The target was a resolvase/invertase-type recombinase catalytic domain-containing protein from Pseudobutyrivibrio, possibly a single domain of it: MVRESMIIKDKSKKEIINRIIGGEAKNRGFNCDSLRKGQLTHYLAIFSRKTKGKAQRFDIFEDLIHKGKISLVCMGQKLDLQYRDELSFETAMKKFAEYMNTIGYKKWMMH

The starting design was a 74-residue minibinder: VNLDGVDWEDYDRRMDRMMEKMDEVVKELLKAGKLTERMKRKLDEYMNRIAKPGFDEEEFYKEVERDYKEAMAQ

The site lay across the target's strands and neighbouring loops. Binder helix 1 ran from the target's Met75 and Ala55, past Arg57, to Gln39 and Leu40, while helix 2 faced the target's Asp63, Ile65, Lys69 and Lys78. All structures and outcomes here were computed, not measured.

The A51G variant was predicted to fall far short of the starting design, which served as the baseline. Binder Ala51, in helix 2, had packed against the target's Lys78, and with glycine no reliable pose emerged. Losing the methyl group may have both removed that packing and loosened the helix.

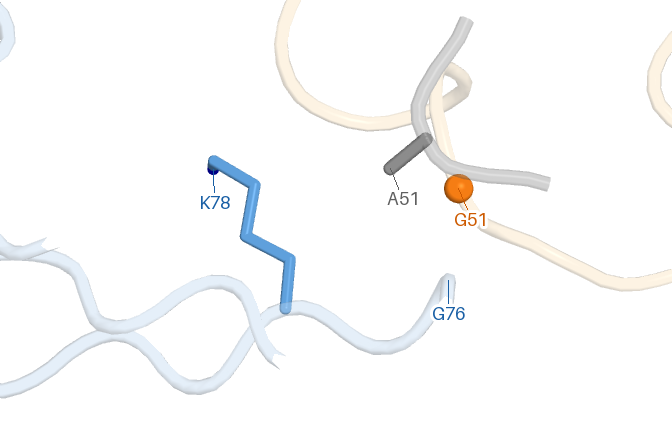
A51G beside target Gly76 and Lys78, with the old side chain gray, the new one orange and target residues blue, as in all close-ups. Dashes in these pictures mark polar contacts in a single prediction; only those that persist from model to model count as bonds in the text.

Predicted affinity after K27E was essentially unchanged, and the baseline stayed. Glutamate at this helix 1 position rested on the target's Gln39 as lysine had, suggesting that this contact with a neutral residue depended little on charge.

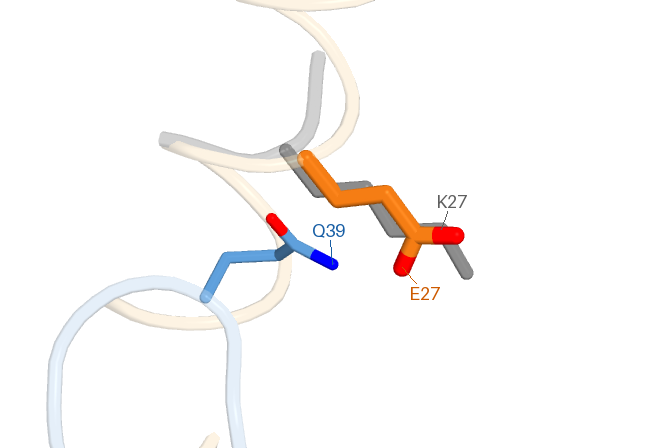
K27E beside target Gln39.

When L3H/L30Y was introduced, modelled binding declined. Binder Leu3, in the opening loop, had packed on the target's Met75, whereas histidine lay against the target's His111. Tyr30 in helix 1 lost leucine's faint touch on target Gln39, though binder Leu43 gained target Ile65. Giving up a hydrophobic pairing at Met75 was a plausible cost, but the swaps were not separated.

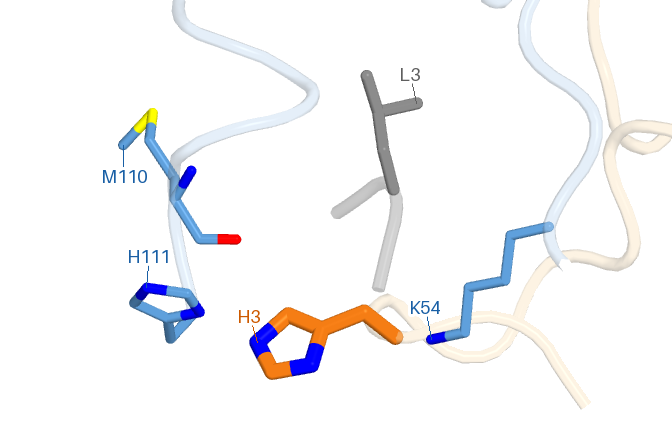
L3H with target Lys54, Met110 and His111, the old binder laid onto the new pose.

E9L/M19N/K40M ranked far below the baseline in predicted binding. In helix 1, Glu9 had formed a salt bridge with the target's Lys50 and Met19 had packed on its Phe61; in helix 2, Lys40 had lain against its Ile65. The variant could not be placed with confidence. Losing the charge pair or the nonpolar methionine could have mattered, but no single swap could be blamed.

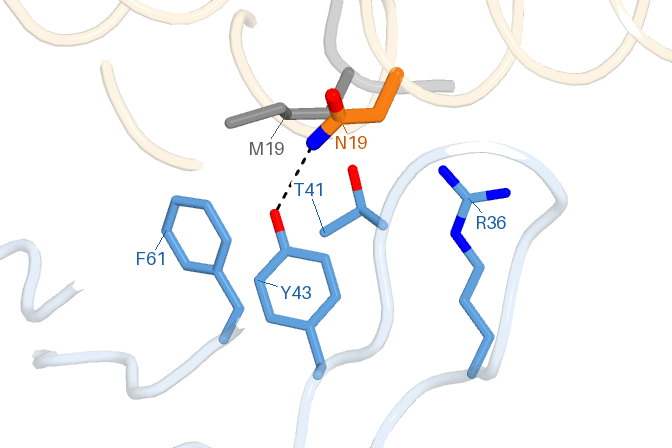
M19N among target Arg36, Thr41, Tyr43 and Phe61.

Expected affinity after D23K was sharply reduced, with no dependable pose. Binder Asp23, in helix 1, had hydrogen-bonded to the backbone of the target's Gln39 and Leu40. A carboxylate can accept hydrogen bonds from backbone NH groups and lysine's amine cannot, which probably explained the loss.

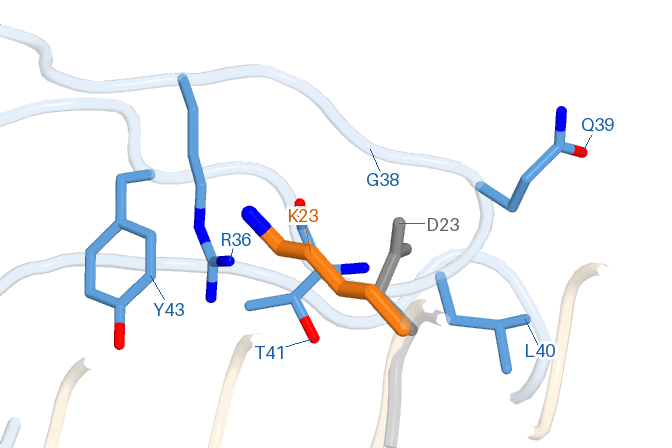
D23K near target Gly38, Gln39, Leu40 and Thr41, the variant laid onto the earlier design's pose.

With N48F, predicted binding dropped steeply. Binder Asn48, in helix 2, had hydrogen-bonded to the target's Lys78, which phenylalanine only grazed. The ring apparently offered nothing to replace a polar partner for the lysine.

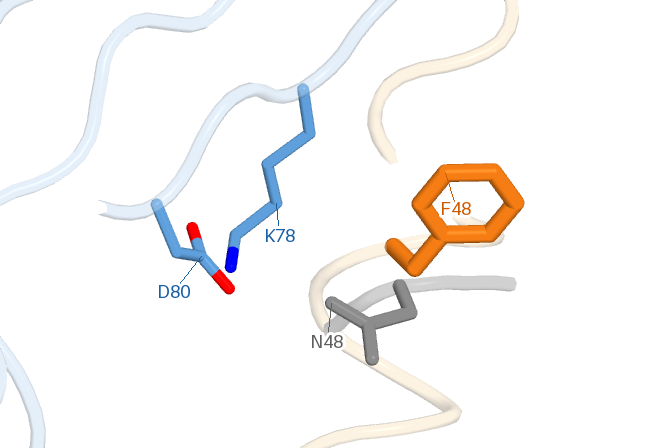
N48F beside target Lys78 and Asp80.

E9K/D12S/D16S was computed to underperform the baseline by a wide margin and gave no trustworthy pose. In binder helix 1, Glu9 and Asp16 had formed salt bridges with the target's Lys50 and Arg57, and Asp12 had also rested on Arg57. Stripping these acids and adding a lysine likely left the helix poorly matched to a positive surface.

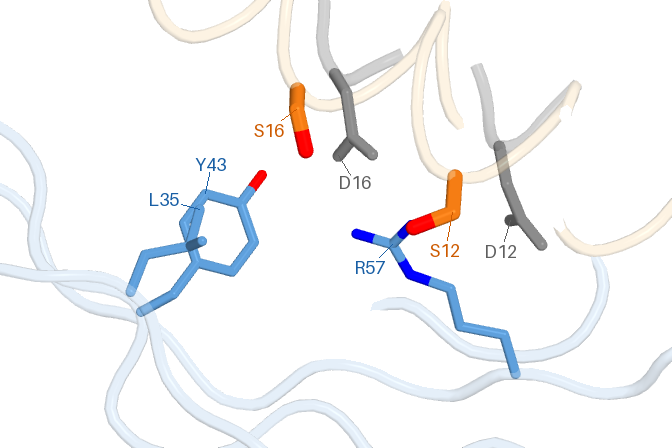
D16S and D12S near target Leu35, Tyr43 and Arg57.

Modelled affinity after M47K stayed about level, so the swap was not kept. Binder Met47, in helix 2, had packed against the target's Asp63, and lysine made a salt bridge there instead. The new attraction may have been offset by the cost of drawing charged groups out of water.

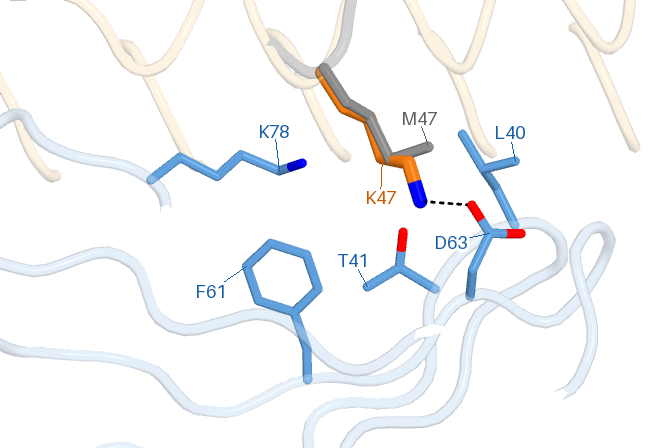
M47K among target Leu40, Phe61, Asp63 and Lys78.

Introducing W8F/E65K weakened predicted binding. Binder Trp8, in helix 1, had covered the target's Met75 and Gly76, while the smaller phenylalanine reached only Met75. Binder position 65, in helix 3, had no lasting target contact in either form. The smaller ring was thus the likelier cause, although an effect of the charge reversal was not excluded.

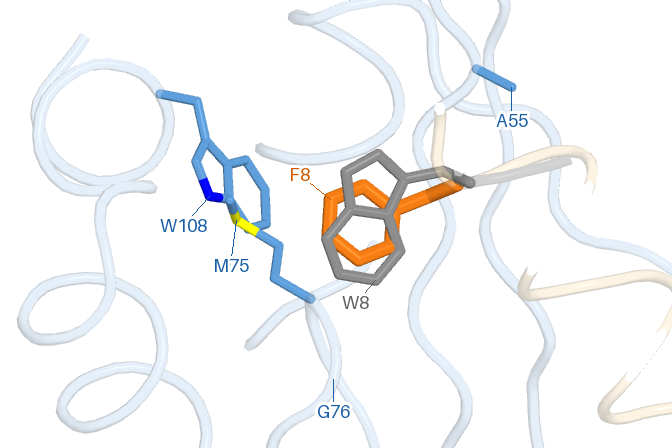
W8F near target Ala55, Met75, Gly76 and Trp108.

Y11H/D12S roughly matched the baseline in the predictions and was not carried forward. In binder helix 1, His11 gave up tyrosine's light touch on the target's Val73 and Gly76, while Ser12 packed on target Arg57 as aspartate had. Binder Pro53 also left target Gly76. Neither those lost contacts nor the charge at position 12 seemed essential.

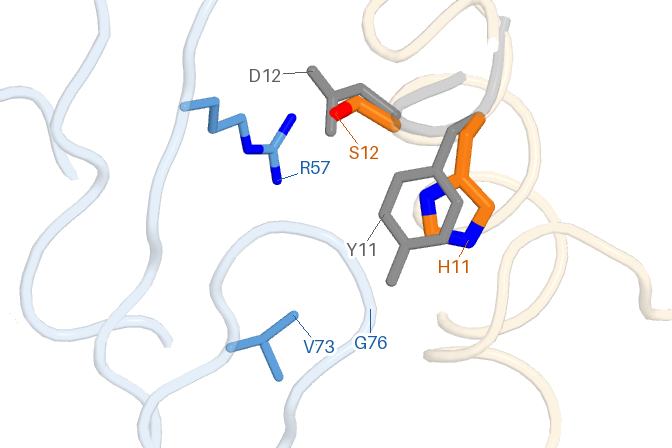
D12S and Y11H near target Arg57, Val73 and Gly76.

Predicted affinity after E20K/D23E improved, and this variant became the baseline. In helix 1, binder Glu23 kept aspartate's hydrogen bonds to the backbone of target Gln39 and Leu40 and also bonded to the backbone and side chain of target Thr41. Binder Met19 shifted from target Phe61 to Tyr43, and binder Lys27 left target Gln39. Since position 20 made no sustained contact either way, the longer acid's reach was the likelier source of the gain, though it was not tested alone.

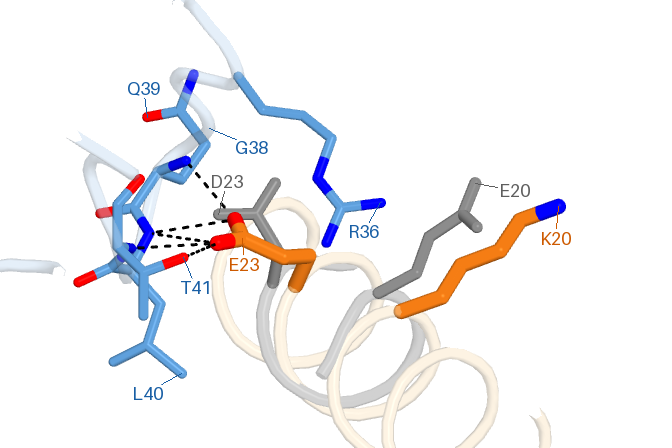
D23E and E20K near target Arg36, Gly38, Gln39, Leu40 and Thr41.

When D12F was added, modelled binding strengthened, making this the new baseline. Binder Asp12 had packed only on the target's Arg57, whereas phenylalanine spread across Ala55, Gln56 and Arg57. An aromatic ring can lie against a strand and the long side chain of arginine, so broader packing probably accounted for the gain.

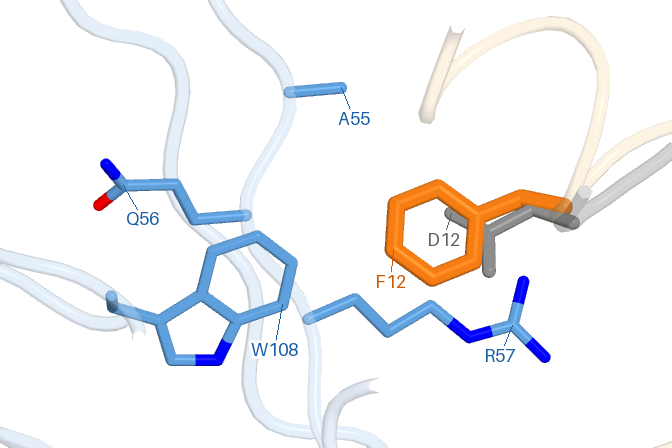
D12F against target Ala55, Gln56 and Arg57.

E23L was predicted to perform far worse than the baseline. Leucine lost binder Glu23's hydrogen bonds to the target's Gln39, Leu40 and Thr41, and merely brushed its Thr41, His42 and Leu64. Binder Met19, Met22 and Val26 also lost contacts along that stretch, and new packing on target Phe61 and Ile65 did not compensate. Together with D23K, this suggested that the position needed a hydrogen-bond acceptor.

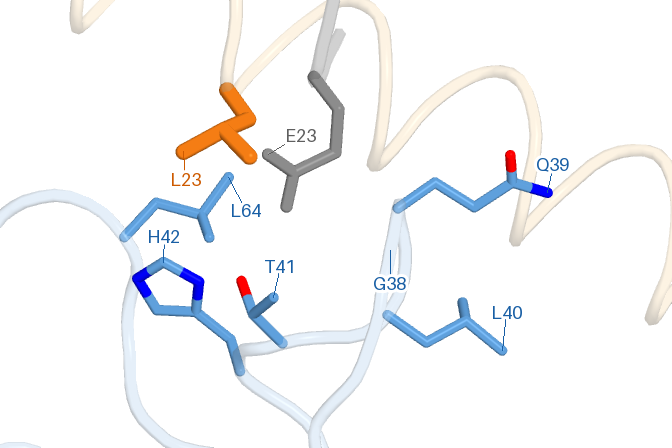
E23L among target Gln39, Leu40, Thr41, His42 and Leu64.

Computed affinity after E9R/F12Y/D44S hardly moved, and the baseline stood. Binder Arg9 lost glutamate's salt bridge to target Lys50. Binder Tyr12 no longer packed on target Ala55 and Gln56, but packed on target Arg57 and Met75 and hydrogen-bonded to their backbones. In helix 2, Ser44 replaced a salt bridge to target Lys69 with a hydrogen bond and removed a negative charge near target Asp63. Gains and losses may have cancelled, but the Glu9 bridge was evidently dispensable in this combination.

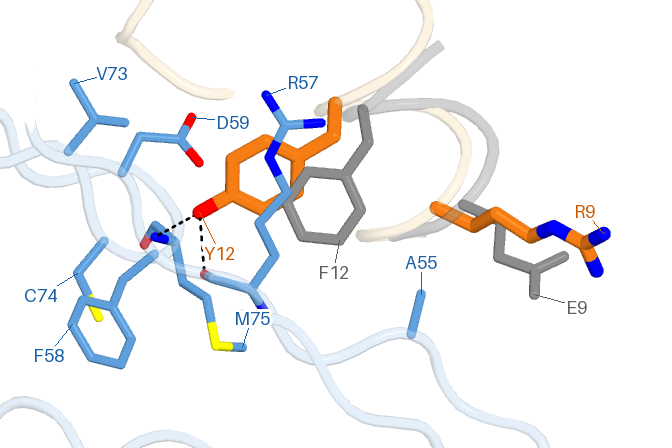
F12Y and E9R near target Ala55, Arg57, Val73 and Met75.

With W8D/M18V introduced, expected binding declined. Binder Asp8 still touched target Met75 and hydrogen-bonded to the backbone of target Ala55 and Arg57, but the pose shifted. The binder's opening residues found new partners, while its Glu9 lost target Lys50 and its Phe12 lost target Ala55 and Gln56. Position 18, also in helix 1, made no steady contact before or after. As with W8F, the result hinted that tryptophan's large ring helped seat this end of the helix.

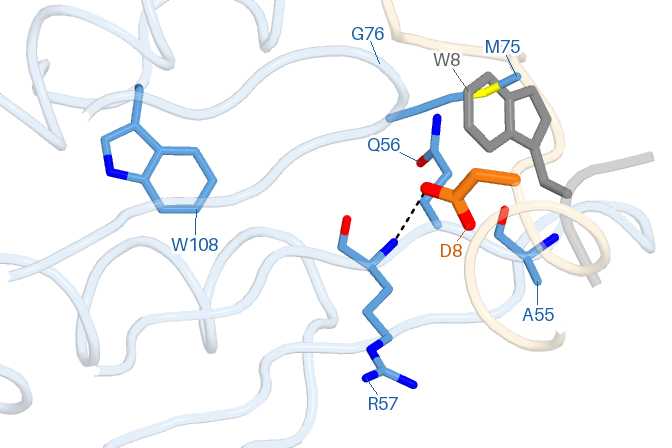
W8D near target Ala55, Gln56, Arg57 and Met75.

M19K underperformed the baseline in predicted binding. Binder Met19 had packed on the target's Thr41 and Tyr43. Lysine kept Tyr43, hydrogen-bonded to it and formed a salt bridge with target Asp59, while binder Val26 lost target Leu40. The added bonds did not explain the decline; partly burying a charge in place of methionine may have cost more than they returned.

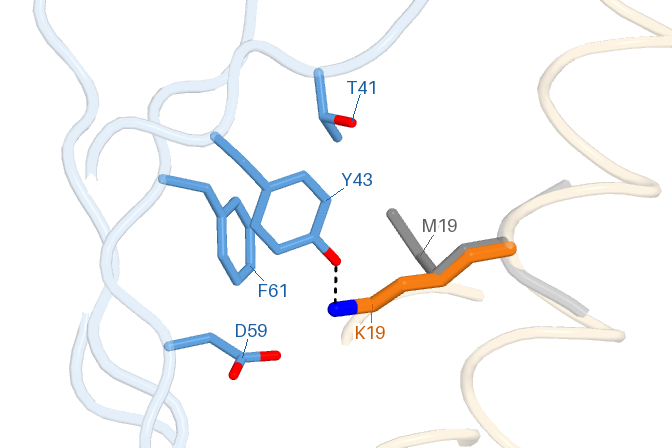
M19K among target Thr41, Tyr43, Asp59 and Phe61.

Predicted affinity after D4E/F12W/L30K improved, and the variant replaced the baseline. Binder Trp12 kept target Arg57 and exchanged phenylalanine's packing on Ala55 and Gln56 for Asp59 and Val73. Binder Lys30 hydrogen-bonded to the backbone and side chain of target Gln39, where leucine had only packed, and binder Glu23 gained packing there too. Position 4, in the opening loop, stayed clear of the target. The larger ring and the new hydrogen bonds were both plausible contributors, but their shares were unresolved.

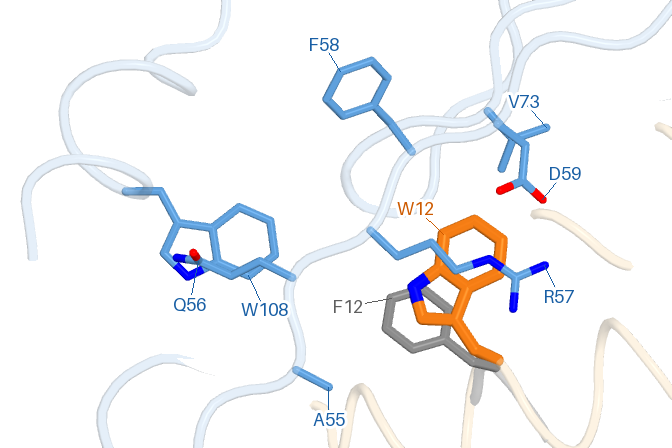
F12W near target Ala55, Gln56, Arg57, Asp59 and Val73.

That variant was the best overall, ranking far above the start with a confidently predicted interface. It carried D4E/D12W/E20K/D23E/L30K: VNLEGVDWEDYWRRMDRMMKKMEEVVKELKKAGKLTERMKRKLDEYMNRIAKPGFDEEEFYKEVERDYKEAMAQ

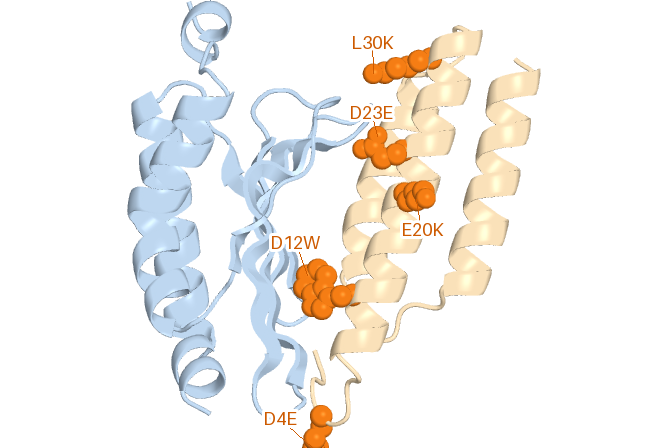
The final complex, with the target pale blue, the binder pale orange and the side chains that differ from the start as orange spheres.

The predictions favored a binder held at both ends of helix 1. At one end, they preferred an acid at binder position 23, with glutamate reaching the target's backbone from Gln39 to Thr41; lysine and leucine there were very costly. At the other, they favored an aromatic ring at binder position 12 against target Arg57. Tryptophan at binder position 8 and leucine at 3, both on target Met75, also looked worth keeping, though they were only changed alongside other swaps. Between the ends, methionine suited position 19 better than lysine, and the best design added Lys30 as a hydrogen-bond donor to target Gln39.

In helix 2, the predictions favored a hydrogen-bonding asparagine at 48 and alanine at 51, both facing target Lys78, and strongly disfavored phenylalanine and glycine in their respective places. They also argued against removing the helix 1 acids facing target Lys50 and Arg57 all at once. Binder positions 27 and 47 tolerated the charge changes tried, and a new salt bridge did not by itself bring stronger predicted binding.